The surface this nanobody covers lies mostly on the β-strands of its target, the molybdopterin synthase sulfur carrier subunit, and extends onto nearby loops and a helix.

Target sequence: MQQSIQIKIESFGAIEKLLPQNLSIVCPANILVKDVLDQIVTLHPECTQAMEKCACAIEDNVITRQSALNQPCTLVLLSPVAGG

Starting binder sequence: EVQLLESGGGEVQPGGSLRLSCAASGFTFSNRRLSWYRQAPGKQREWVSTIIVADYTKYAESVKGRFTISRDNAKNTLYLQMSSLRAEDTAVYYCAKSGGSNEEYYDEEGYSYWGQGTLVTVKP

Computed backbone of the complex, before any changes:
Amino acid sequence: MQQSIQIKIESFGAIEKLLPQNLSIVCPANILVKDVLDQIVTLHPECTQAMEKCACAIEDNVITRQSALNQPCTLVLLSPVAGG
Amino acid sequence: EVQLLESGGGEVQPGGSLRLSCAASGFTFSNRRLSWYRQAPGKQREWVSTIIVADYTKYAESVKGRFTISRDNAKNTLYLQMSSLRAEDTAVYYCAKSGGSNEEYYDEEGYSYWGQGTLVTVKP
Repeated sequence: MQQSIQIKIESFGAIEKLLPQNLSIVCPANILVKDVLDQIVTLHPECTQAMEKCACAIEDNVITRQSALNQPCTLVLLSPVAGG
Repeated sequence: EVQLLESGGGEVQPGGSLRLSCAASGFTFSNRRLSWYRQAPGKQREWVSTIIVADYTKYAESVKGRFTISRDNAKNTLYLQMSSLRAEDTAVYYCAKSGGSNEEYYDEEGYSYWGQGTLVTVKP
């Protein structure tokens, strides 16, 4: 039986103002990062273009969208800033 | 063991500038989540700014546009450049290192290591 996990979302850069401050996603364990991002875009479609340009990180490590998430964590979205 | 040592505090007039330093040792410095906090007399400690992986940064609204967090990996030193200082910026400033959890950057309970602080006083 697969357990649900809570993934908190932190955002940095241009995408920050397109997402709520306390966003979290409840999903099955072993979910891919890309699928978490797709859920976020579904909930907040205005972030679609900014999300395409984001890198993702957990703790101190940049990770790929093909990475699986197996436990509660904070997924960090790193988007290019739109200007100074 | 992790050590953090703040310096660079002092007295400054309103509108002035000051750069704080935090010398760090005992951990891999680059990409590490590091923050500045401050505590004014009689108030709770409040989050000021955070730097994380790939040097992405975030600021409290009260300091955005006036303060800049940065770091120098060759010197293992975190900086806070403060400009346009106001009386409300008077506080003891602390640098802090997370314990490796993915806590919110403004949640001080996610920070396991703290310096002793450096006093900044903004006086007319």

Every structure and effect described here is predicted, and none is measured. Numbering is sequential along each chain. Each mutant is made from, and compared with, the best design so far, called the reference.

The mutation p.Asn31Ile, in CDR1, is predicted to render the binder less potent than the starting reference. It replaces a polar amide with a hydrophobic branch, but neither design can be placed reliably on the target, so contacts cannot explain the loss.

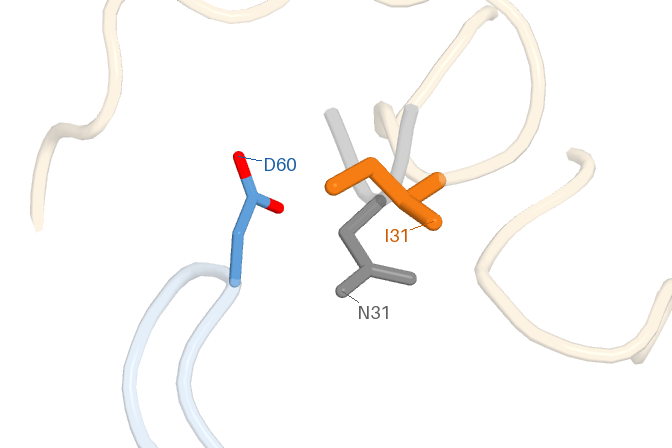
Binder p.Asn31Ile near target Asp60, with the old side chain gray, the new one orange and target residues blue. Throughout, dashed lines are the polar contacts of just the one model drawn; a bond that most other predictions lack is treated as absent in the text.

Swap in p.Arg32Tyr and p.Arg33Trp, and predicted binding ends up weaker. Two positive charges in CDR1 give way to bulky aromatics. The binding geometry remains uncertain, and this mutant cannot separate the two effects.

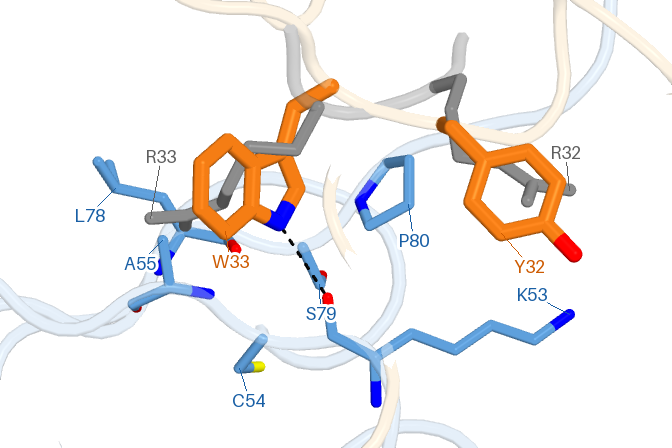
Binder p.Arg32Tyr and p.Arg33Trp near target Lys53 to Ala55 and Leu78 to Pro80.

Carrying p.Tyr106Arg in CDR3, the binder is improved in predicted binding and becomes the reference. It now adopts a definite pose, although its Arg106 has no consistent partner. A positive charge might suit the target's acidic residues, but no direct contact explains the gain.

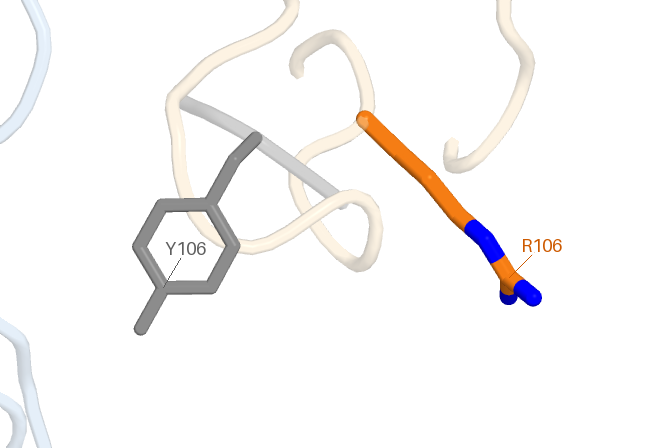
Binder p.Tyr106Arg, with no target residue close enough to draw.

Together, p.Arg32Ala and p.Asp107Ser are expected to leave the binder about as potent as the reference, and neither is kept. Binder position 32 loses its salt bridge to target Asp60, while position 107 in CDR3 has no lasting contact either way. New contacts may compensate: binder Tyr56 hydrogen-bonds to the backbone of target Ser79, and binder Tyr105 gains interactions with target Glu10 and Phe12.

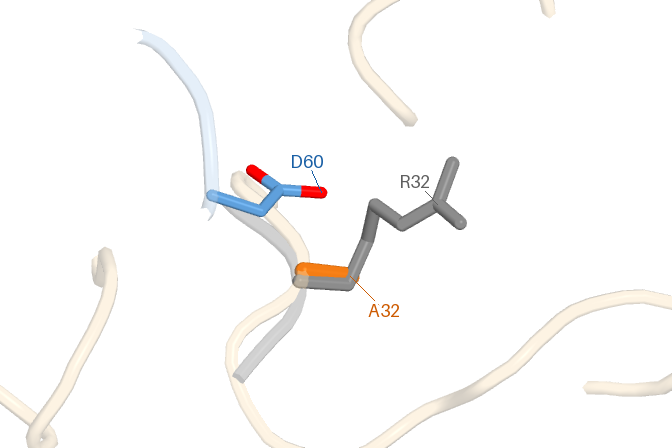
Binder p.Arg32Ala beside target Asp60.

Introduce p.Arg32Tyr alone and the design ends up a weaker binder in the model. The arginine that pairs with target Asp60 is gone, and the pose becomes uncertain. Since alanine is tolerated in the previous mutant, the ring's bulk is a likelier cause than the lost charge.

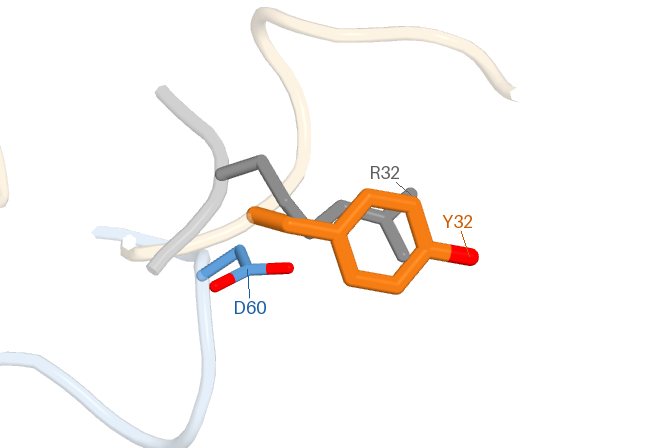
Binder p.Arg32Tyr beside target Asp60.

With p.Tyr105Asn in CDR3, predicted binding is essentially unchanged, and the reference stands. The tyrosine hydrogen-bonds to and rests against target Glu10, whereas asparagine finds no regular partner. Binder Arg33 also loses its backbone hydrogen bond to target Asp60. Binder Arg106 may offset these losses by forming a salt bridge with target Glu10 and leaning on Thr74.

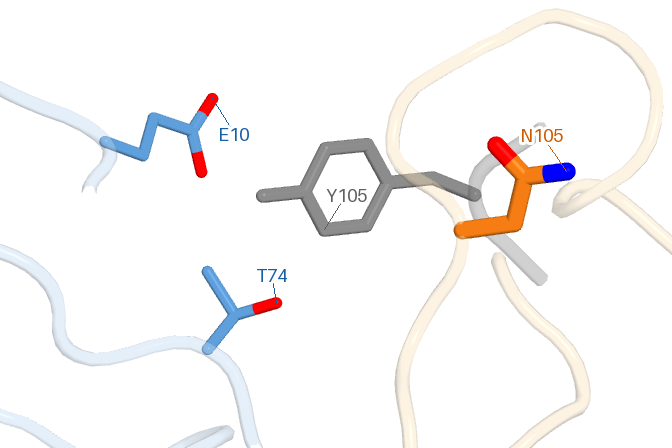
Binder p.Tyr105Asn near target Glu10 and Thr74.

The mutation p.Arg33Tyr is predicted to render the binder far less potent. Binder Arg33 forms a salt bridge with target Glu10 and a backbone hydrogen bond with Asp60, whereas the mutant has no dependable placement. Tyrosine lacks the charge, and its rigid ring may fit poorly here.

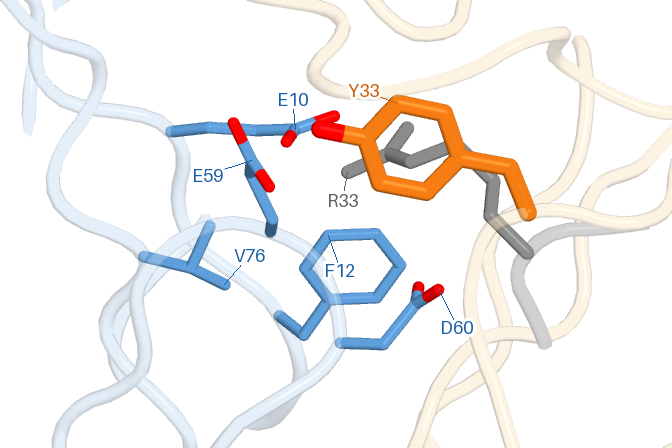
Binder p.Arg33Tyr among target Glu10, Phe12, Glu59, Asp60 and Val76.

Swap in p.Arg32Ser and p.Ala54Leu, and the design ends up a stronger predicted binder, so both are kept. Serine gives up the salt bridge and only grazes target Asp60. In CDR2, leucine reaches target Val62, a hydrophobic partner that alanine does not engage. Binder Val53 also meets target Leu78, binder Tyr56 meets target Gly13, and the backbone of binder Tyr105 hydrogen-bonds to target Glu10. Better packing plausibly contributes, but neither mutation is tested alone.

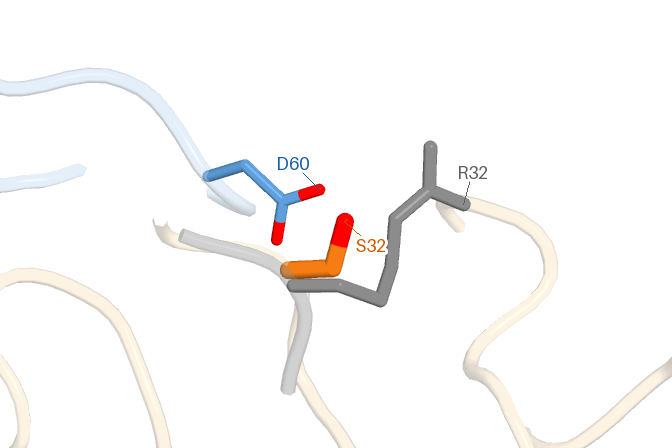
Binder p.Arg32Ser beside target Asp60.

Carrying p.Leu54Lys and p.Thr57Ile in CDR2, the binder is severely impaired in modelled binding. In the reference, its Leu54 lies against target Val62 and its Thr57 brushes target Phe12, while the mutant cannot be positioned with confidence. A charge at a hydrophobic contact may be costly, though the isoleucine could share the blame.

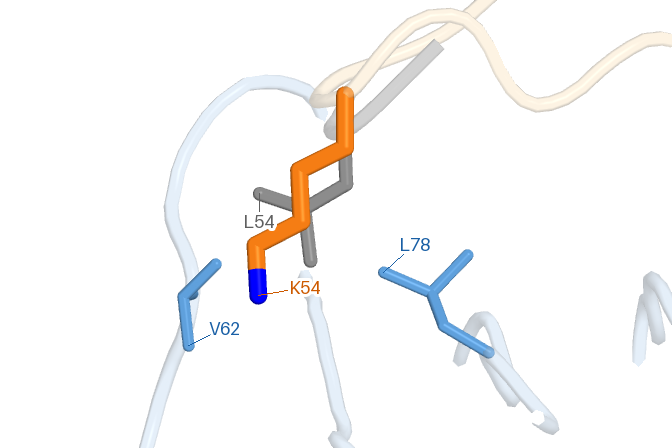
Binder p.Leu54Lys near target Val62 and Leu78.

The CDR3 mutation p.Asn102Ser is expected to leave the binder about equally potent, and is not kept. Asparagine skims target Pro72, Cys73 and Thr74, and serine skims Lys8 and Thr74. Exchanging such light contacts seems to matter little, even though binder Tyr56 also loses touch with target Gly13.

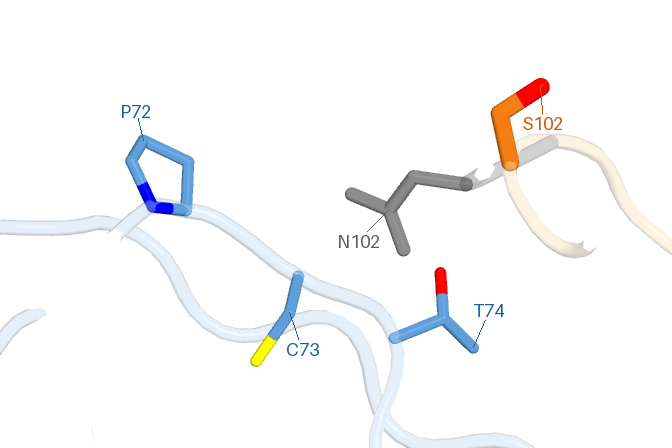
Binder p.Asn102Ser near target Pro72, Cys73 and Thr74.

Introduce p.Glu104Arg in CDR3 and computed binding ends up stronger, making this mutant the reference. The glutamate sits against target Glu10, a pairing of like charges that is probably unfavorable. Arginine lies along target Lys8, Glu10 and Asn22, and hydrogen-bonds to Ser24 and to the backbones of Ile9, Asn22 and Leu23. Its length and hydrogen-bond donors appear well suited to these backbone carbonyls. Binder Glu103 also gains a salt bridge with target Lys8.

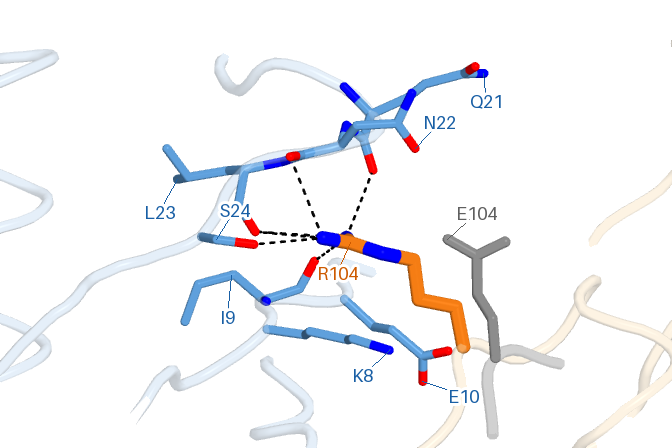
Binder p.Glu104Arg near target Lys8 to Glu10 and Gln21 to Ser24.

With p.Tyr56Val in CDR2, the binder is impaired in predicted binding. Tyrosine covers target Phe12, Gly13, Leu78 and Ser79 and hydrogen-bonds to the Ser79 backbone, while valine retains only Phe12 and Leu78. Binder Val53 also parts from target Leu78, and binder Lys58 from target Ser11 and Glu16. Valine is probably too short to span this patch, and it has no hydroxyl.

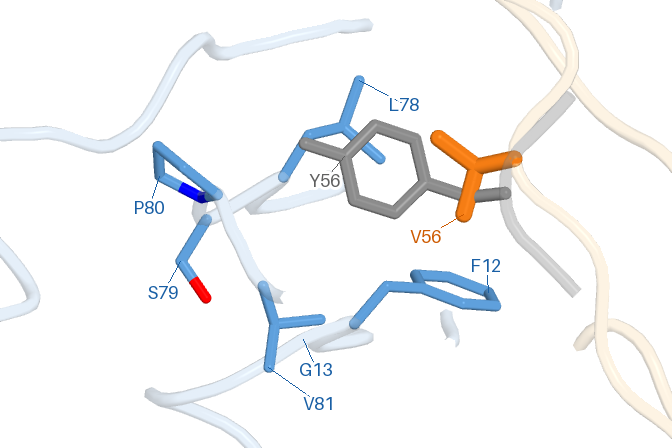
Binder p.Tyr56Val near target Phe12, Gly13 and Leu78 to Val81.

The mutation p.Tyr105Val is predicted to render the binder more potent, and is carried forward. Valine preserves both the backbone hydrogen bond to target Glu10 and the packing against Glu10 and Phe12. Binder Lys58 takes over from binder Arg33 in the salt bridge to target Glu10, and binder Val53 loses contact with target Leu78. A β-branched residue may favor an extended backbone here, but the contacts do not clearly explain the gain.

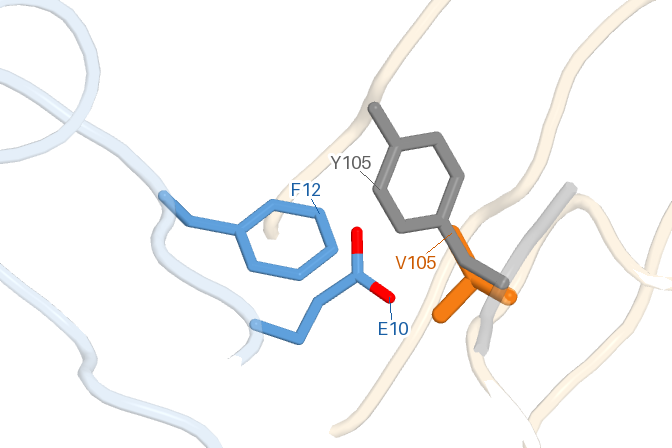
Binder p.Tyr105Val beside target Glu10 and Phe12.

Swap in p.Arg104Ser and the design ends up a weaker predicted binder. Serine hydrogen-bonds to target Glu10 but gives up arginine's contacts with Lys8, Asn22, Leu23 and Ser24. This suggests that arginine contributes through its reach and bonding, beyond simply replacing a negative charge.

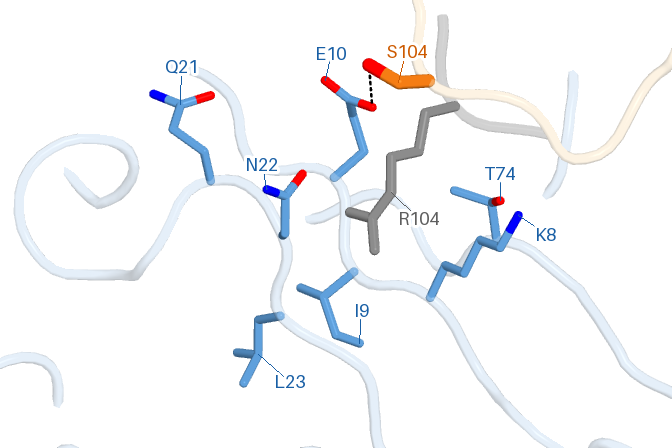
Binder p.Arg104Ser near target Lys8 to Glu10, Gln21 to Leu23 and Thr74.

Carrying p.Asn31Arg and p.Tyr56Ser, the binder is impaired in computed binding. Where asparagine only grazes target Asp60, arginine hydrogen-bonds to that residue's backbone and to target Asn61. Serine keeps contact with target Phe12 but loses Leu78 and Ser79, although binder Ile52 and Leu54 now reach that leucine. The missing tyrosine is the likelier cause, given the earlier result with valine at binder position 56.

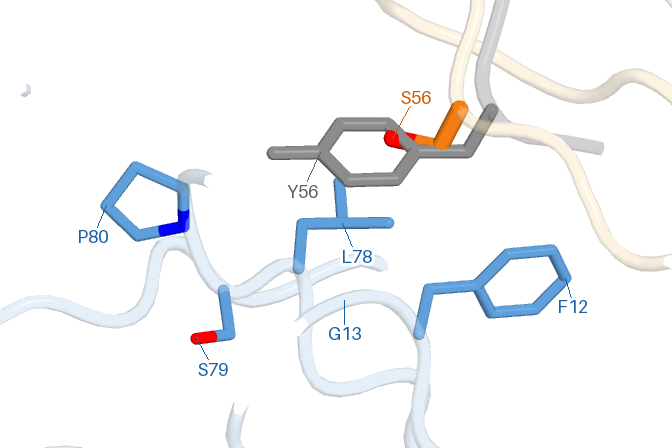
Binder p.Tyr56Ser near target Phe12, Gly13 and Leu78 to Pro80.

Together, p.Ser32Arg and p.Ser101His are expected to leave the binder about as potent as the reference, and neither is kept. Arginine restores the salt bridge to target Asp60, while binder position 101 in CDR3 scarcely meets target Glu59 with either side chain. The salt bridge again seems to add little, perhaps because water competes for both charges.

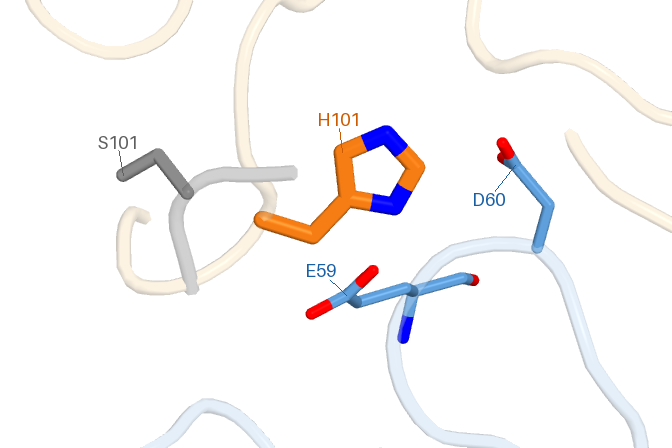
Binder p.Ser101His near target Glu59 and Asp60.

The best design overall carries p.Arg32Ser, p.Ala54Leu, p.Glu104Arg, p.Tyr105Val and p.Tyr106Arg. It is predicted to bind far better than the start, with moderate confidence in the modelled interface.

Final binder sequence: EVQLLESGGGEVQPGGSLRLSCAASGFTFSNSRLSWYRQAPGKQREWVSTIIVLDYTKYAESVKGRFTISRDNAKNTLYLQMSSLRAEDTAVYYCAKSGGSNERVRDEEGYSYWGQGTLVTVKP

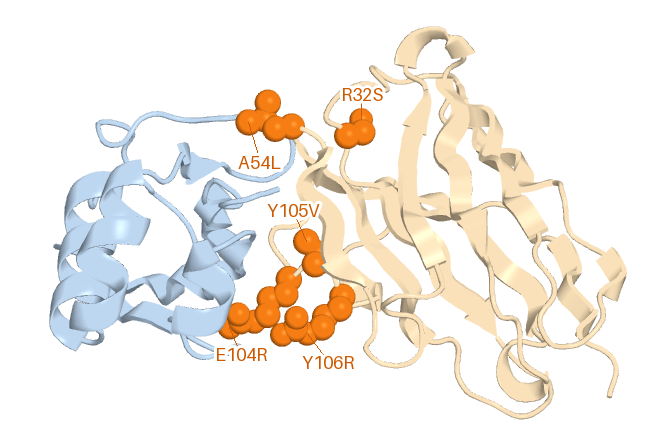
The whole final complex, with the target pale blue, the binder pale orange and side chains that differ from the start as orange spheres.

The predictions favor an interface carried by CDR2 and CDR3. For the patch formed by target Phe12, Val62 and Leu78, they favor hydrophobic binder residues such as Ile52 and Leu54, together with Tyr56, which also hydrogen-bonds to the target backbone. Binder position 104 does best with arginine, a long donor that reaches target Asn22 to Ser24, and binder position 105 with a compact valine. Charges are matched nearby, binder Lys58 with target Glu10 and Glu16 and binder Glu103 with target Lys8, though neither position is varied. Arginine is also preferred to tyrosine at binder position 106, without a lasting contact in the final model.

On the binder, the predictions argue against aromatics at positions 32 and 33, small side chains at 56, acidic or short ones at 104 and, less certainly, isoleucine at 31 and a charge at 54.